Researcher: The target is a DUF2795 domain-containing protein from Haloferacales: MSERVKLSRVESTFERLDYPVTRDDAAAEFADVTLLLANGEANLGELVSELGSDAFHGPDELFDELQNVLPVEAVGEPGQSDGDA
The starting nanobody, numbered sequentially along its chain, is: EVQLVESGGGLVQPGGSLRLSCAASGFTFEFKFMSWVRQAPGKGLEWIGRISSTGDTNYNPSLKSLVTISRDNSKNTLYLQMNSLRAEDTATYYCARHRIFTTGGDLDDLDYWGQGTTVTVSS

In silico complex, binder last:
Amino acid sequence: MSERVKLSRVESTFERLDYPVTRDDAAAEFADVTLLLANGEANLGELVSELGSDAFHGPDELFDELQNVLPVEAVGEPGQSDGDA
Amino acid sequence: EVQLVESGGGLVQPGGSLRLSCAASGFTFEFKFMSWVRQAPGKGLEWIGRISSTGDTNYNPSLKSLVTISRDNSKNTLYLQMNSLRAEDTATYYCARHRIFTTGGDLDDLDYWGQGTTVTVSS
């Protein structure tokens, strides 16, 4: 049974990890978690496994890196993505 | 290094059944949504269905009664079970991997394709 998490809740979901945590360990923790997006979904473990850093020191760092890989359409309203910066 | 290798195709009689396999390597199979797609001779691509990383399936409504998609993450293998086959099911069958963000089974979600395996339904 998969767990489903809205993007607005994902940073708090990342609090369940023991920091510092490696990318691989973080990805494994979320292998059964589906991230719900504005126009679709993704496996949260897979997203974490594709991040650039080898390790994370807190949920805020992990969330910041996650947001860098999300497409504009996934975060909802026009102009909310990294491209709007 | 990503590989998707379909197998199990061949000649089958009308009304028969066939199970296709797709062996995956070079990526973390258990994270990926996977699809089956087919192409009949001289026709366009027809999406058959998809299976989520956790095993939830969604099918093309016109094919739903004929097909079952399953996966075995411990063997990195995707399956397509087909029943009550007809001549119009003659096609090349492709295993395909979804990109990380999925929007509902659109062919545009597919970022890697196997070489295909040919199924011929003939009396």

Modeller: All structures and binding effects discussed here are inferred by computation, not observed in experiments.

Researcher: What happens when the binder takes Thr54 to Lys in CDR2 and Phe101 to Tyr in CDR3?

Modeller: This mutant is less likely to bind than the start, by the model. Thr54 only grazes target Ser2, while Phe101 rests against target Leu37, Ala42, Leu47, Leu70 and Pro71. A hydroxyl may be unwelcome on that hydrophobic patch, but the mutant has no reliable pose, and either substitution could be responsible.

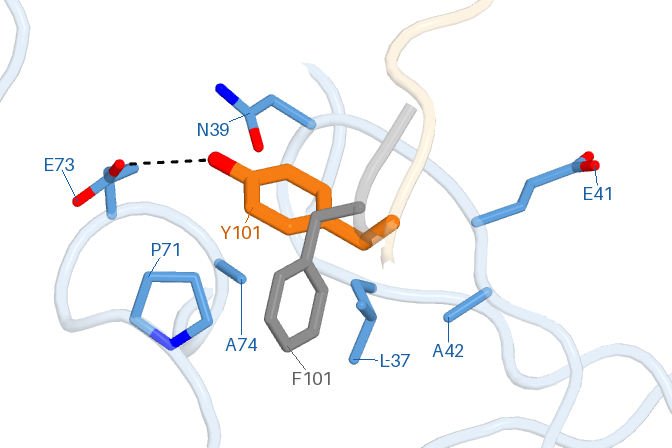
Binder Phe101 to Tyr, with the old side chain gray, the new one orange, and target residues including Leu37, Ala42 and Pro71 blue. Here and below, any dashes link polar atoms that lie close in one sampled model; the text follows the consensus of the predictions, so the two can differ.

Researcher: And Ile100 to Gly, in CDR3?

Modeller: The model rates binding less likely. Ile100 lies against target Glu46 and Leu47, and glycine has no side chain to offer them. Lost packing or a looser loop could explain why the mutant cannot be placed with confidence.

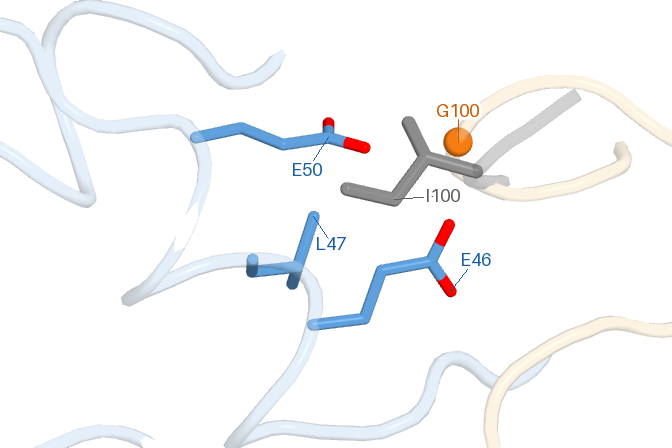
Binder Ile100 to Gly beside target Glu46, Leu47 and Glu50.

Researcher: What about Ile100 to Glu?

Modeller: It too is predicted less likely to bind. Its pose is uncertain, but it would replace a hydrophobic contact with a negative charge near target Glu46, which plausibly repels it.

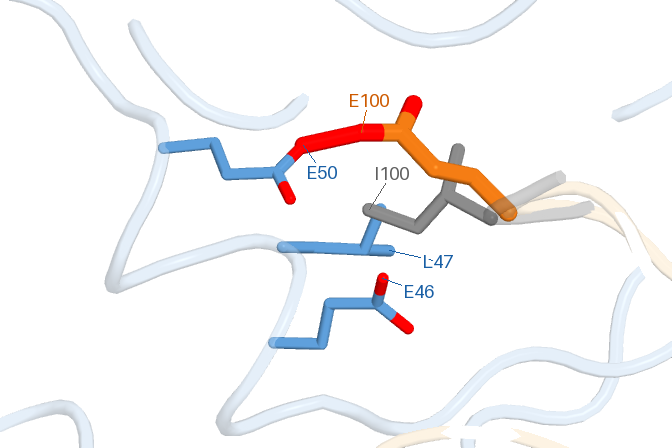
Binder Ile100 to Glu near target Glu46, Leu47 and Glu50.

Researcher: How does Phe31 to Gln, in CDR1, fare?

Modeller: Binding becomes less likely, by the model. The ring covers target Ala31, Gly45 and Glu46, where the small residues let a flat side chain lie close. Flexible, polar glutamine probably suits that surface poorly, though its own contacts are unresolved.

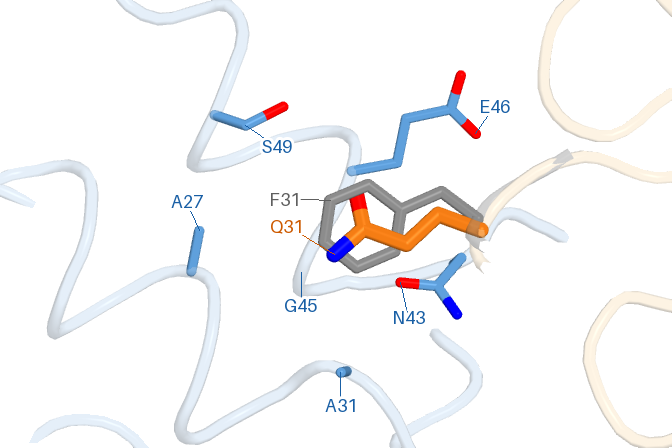
Binder Phe31 to Gln, overlaid on the earlier design's pose, with target Ala31, Gly45 and Glu46.

Researcher: Take Phe101 to Ile with Thr102 to Gly, both in CDR3.

Modeller: The pair lowers the modelled likelihood of binding and gives no dependable pose. Thr102 makes a backbone-to-backbone hydrogen bond with target Glu41, and its hydroxyl also bonds to that backbone. Glycine may loosen the pairing, while isoleucine offers the hydrophobic patch less surface. The effects cannot be separated here.

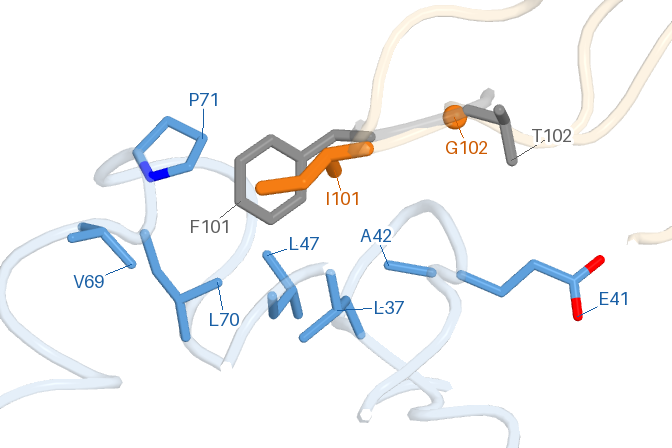
Binder Phe101 to Ile and Thr102 to Gly, with target Leu37, Glu41 and Pro71.

Researcher: What of Phe33 to Lys, in CDR1, with Phe101 to Tyr?

Modeller: By the model, this mutant is less likely to bind. Phe33 hardly reaches target Glu41. Lysine could in principle pair with that acid, but no trustworthy pose supports it. Both mutants carrying Tyr101 fall behind, which casts suspicion on it without isolating it.

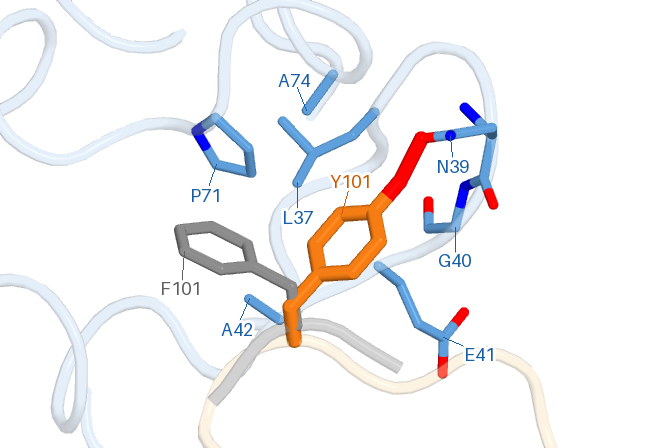
Binder Phe101 to Tyr among target Leu37, Glu41, Ala42 and Pro71.

Researcher: And Phe31 to Leu?

Modeller: Predicted binding is less likely, so the start remains the current lead. Leucine is hydrophobic, yet like glutamine it leaves the pose undetermined. This suggests that the surface around target Gly45 prefers a broad, flat ring.

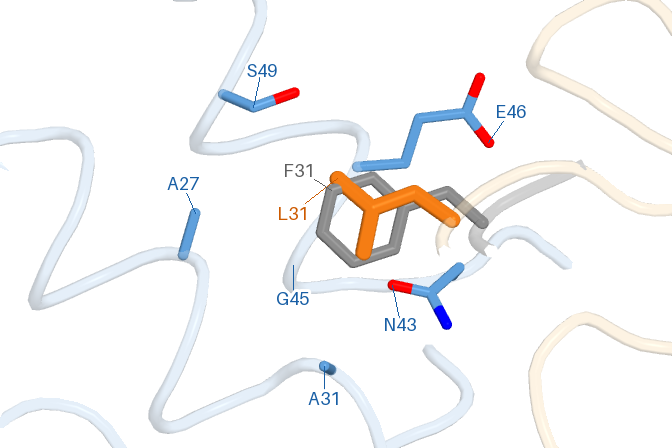
Binder Phe31 to Leu beside target Ala31, Gly45 and Glu46.

Researcher: How about Phe33 to Tyr with Phe101 to Ile?

Modeller: This mutant is more likely to bind, by the model, and becomes the current lead. Tyr33 leans on target Glu41 and hydrogen-bonds to it. Ile101 retains only target Leu37 and Pro71, and the Thr102 side chain loses its bond to the target backbone. The tyrosine contact may outweigh those losses, although neither substitution appears alone.

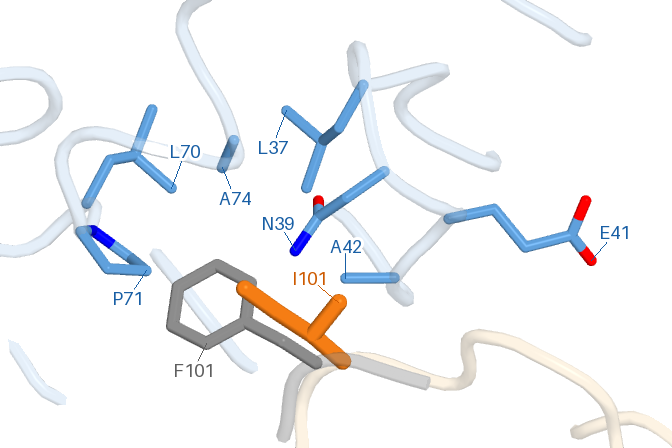
Binder Phe101 to Ile near target Leu37, Ala42, Leu70 and Pro71.

Researcher: On that background, what does Thr102 to Val do?

Modeller: It raises the predicted likelihood of binding and is carried forward. The backbone hydrogen bond with target Glu41 is unchanged, so the contacts do not explain the gain. Perhaps valine keeps the branched shape that favors an extended backbone while shedding a hydroxyl that no longer bonds to the target.

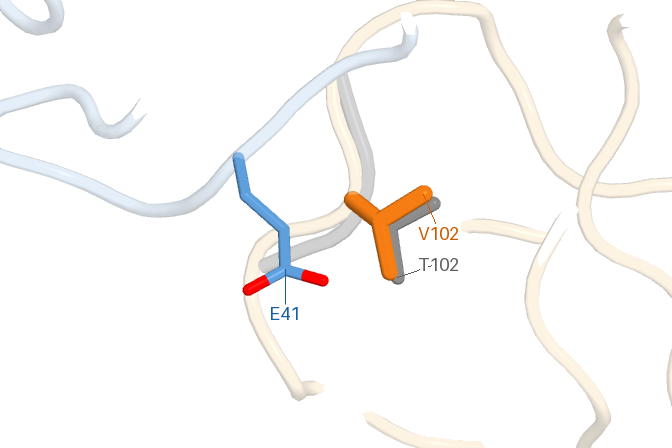
Binder Thr102 to Val beside target Glu41.

Researcher: And Val102 to Trp?

Modeller: The model makes that mutant far less likely to bind. Valine's backbone pairs with Glu41 on a target strand, whereas tryptophan yields no convincing pose. Its bulk may keep the backbones apart.

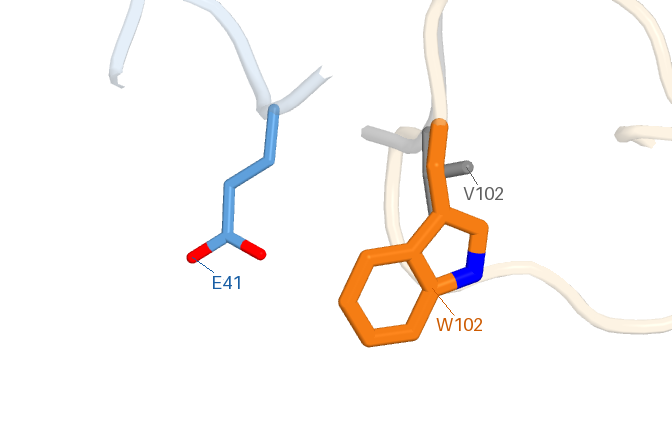
Binder Val102 to Trp next to target Glu41.

Researcher: What comes of Glu30 to Arg in CDR1 with Ser53 to Gly in CDR2?

Modeller: Binding is more likely, by the model, and both join the current lead. Glu30 skims target Ala31 and Asn43, and Arg30 similarly skims Ala28 and Ala31. Gly53 gives up serine's hydrogen bond to target Asn43, so the contacts offer no clear reason. A more positive binder may suit this acidic target, but the credit cannot be divided.

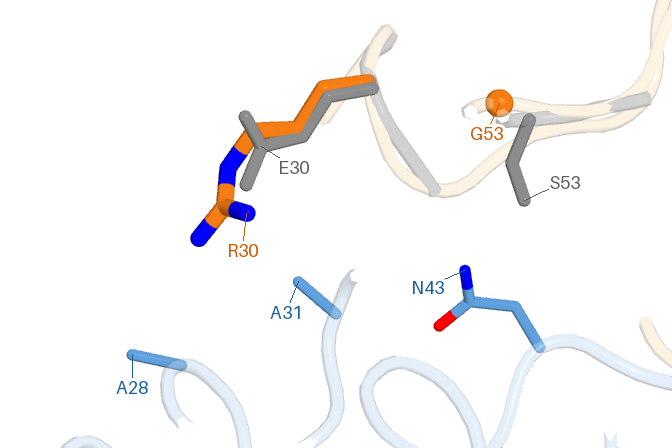
Binder Glu30 to Arg and Ser53 to Gly, with target Ala28, Ala31 and Asn43.

Researcher: How does Ile101 to Val compare?

Modeller: It is computed to be less likely to bind than the current lead. Valine keeps target Leu37 but loses Pro71, so isoleucine's extra carbon appears to help span the patch.

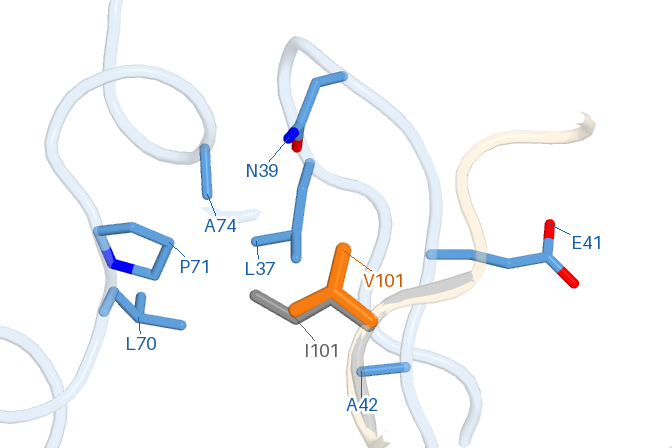
Binder Ile101 to Val near target Leu37 and Pro71.

Researcher: Consider Phe31 to His with Ile100 to Val.

Modeller: Binding becomes much less likely in the model. In the current lead, Phe31 covers target Ala27, Ala31, Gly45 and Glu46, of which histidine keeps only Glu46. Val100 still meets target Glu46 and Leu47. That points toward the smaller, more polar ring as the main cost, without proving it.

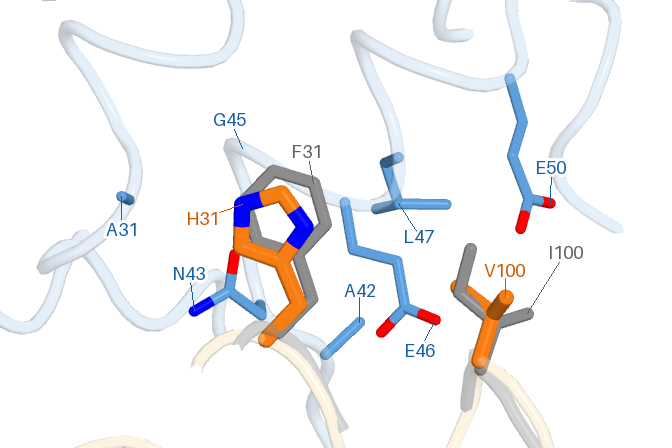
Binder Phe31 to His and Ile100 to Val, with target Ala31, Gly45, Glu46 and Leu47.

Researcher: What about Lys32 to Tyr, in CDR1, with Ile100 to Leu?

Modeller: That mutant is far less likely to bind, by the model, and cannot be positioned reliably. Lys32 lies along target Glu46 and forms a salt bridge with it, which tyrosine cannot make. Leucine also shifts the branching where Ile100 meets target Glu46 and Leu47. Either could contribute.

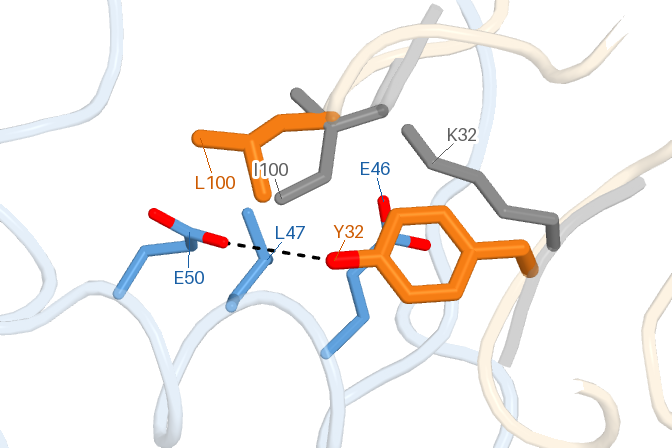
Binder Lys32 to Tyr and Ile100 to Leu, with target Glu46, Leu47 and Glu50.

Researcher: And Phe31 to Leu together with Ile100 to Pro?

Modeller: The predicted likelihood of binding falls. Leu31 loses target Ala27, and Pro100 loses target Leu47. Binder Lys32 gains a salt bridge to target Glu50, and Tyr33 gains contact with target Ala42, but these apparently do not repay the lost hydrophobic packing.

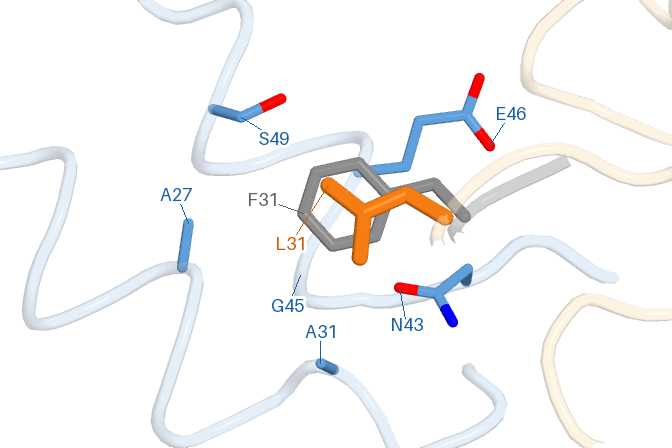
Binder Phe31 to Leu with target Ala27, Ala31, Gly45 and Glu46.

Researcher: What happens with Tyr33 to Trp and Thr54 to Ser?

Modeller: Together they leave the nanobody much less likely to bind, by the model. Trp33 lacks tyrosine's hydroxyl and only brushes target Glu41, with no hydrogen bond. Thr54 sits against target Ser2 and Asp32 in the current lead, whereas the smaller serine scarcely reaches Ser2. Both losses may matter.

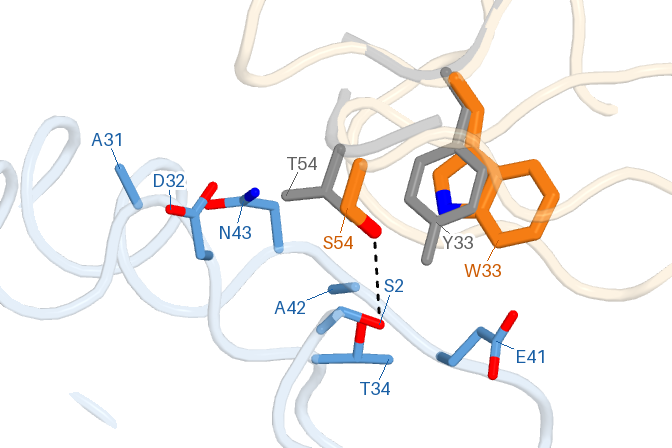
Binder Tyr33 to Trp and Thr54 to Ser, with target Ser2, Asp32 and Glu41.

Researcher: How about Arg30 to Glu with Asp56 to Ser, the latter in CDR2?

Modeller: The model finds this mutant less likely to bind. Position 30 stays at the fringe near target Ala31, while Ser56 loses aspartate's hydrogen bond to target Ser2. The cause could be that lost bond, the returning negative charge at 30, or both.

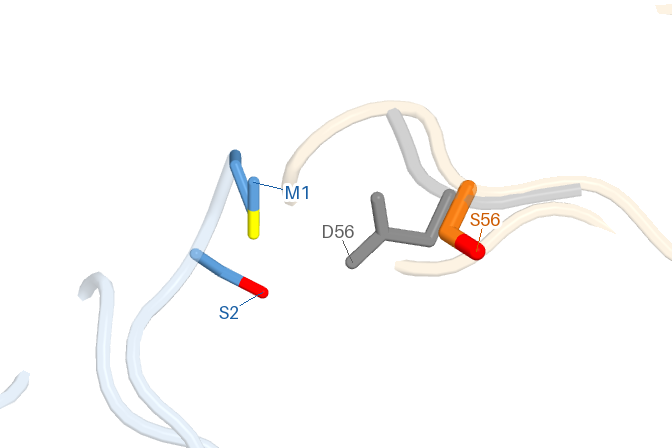
Binder Asp56 to Ser beside target Met1 and Ser2.

Researcher: Which design ranks highest overall?

Modeller: The one carrying Glu30 to Arg, Phe33 to Tyr, Ser53 to Gly, Phe101 to Ile and Thr102 to Val. By the model, it is far more likely to bind than the start, and its interface is confidently predicted. Its sequence is: EVQLVESGGGLVQPGGSLRLSCAASGFTFRFKYMSWVRQAPGKGLEWIGRISGTGDTNYNPSLKSLVTISRDNSKNTLYLQMNSLRAEDTATYYCARHRIIVTGGDLDDLDYWGQGTTVTVSS

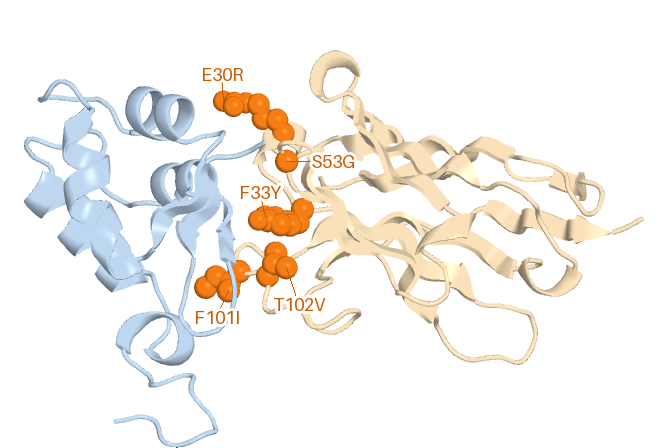
The final complex, with the target pale blue, the binder pale orange, and side chains that differ from the start as orange spheres.

Researcher: So what does this target want from a binder?

Modeller: Around the target helix bearing Gly45, Glu46 and Leu47, the predictions favor a flat hydrophobic ring at binder position 31, a salt-bridging lysine at 32 and isoleucine at 100. At target Glu41, they favor a hydrogen-bonding tyrosine at 33 and a compact valine at 102, paired through its backbone. Binder Ile101 spans target Leu37 and Pro71, while Thr54 and Asp56 meet the region of target Ser2. Arg30 and Gly53 are favored as a pair, for unclear reasons.

The predictions argue against glutamine or leucine at 31, glycine or glutamate at 100, shortening 101 to valine, and especially tryptophan at 102. Tyrosine at 101 and replacements for Lys32, Tyr33, Thr54 or Asp56 also look unfavorable, though that evidence comes only from paired substitutions.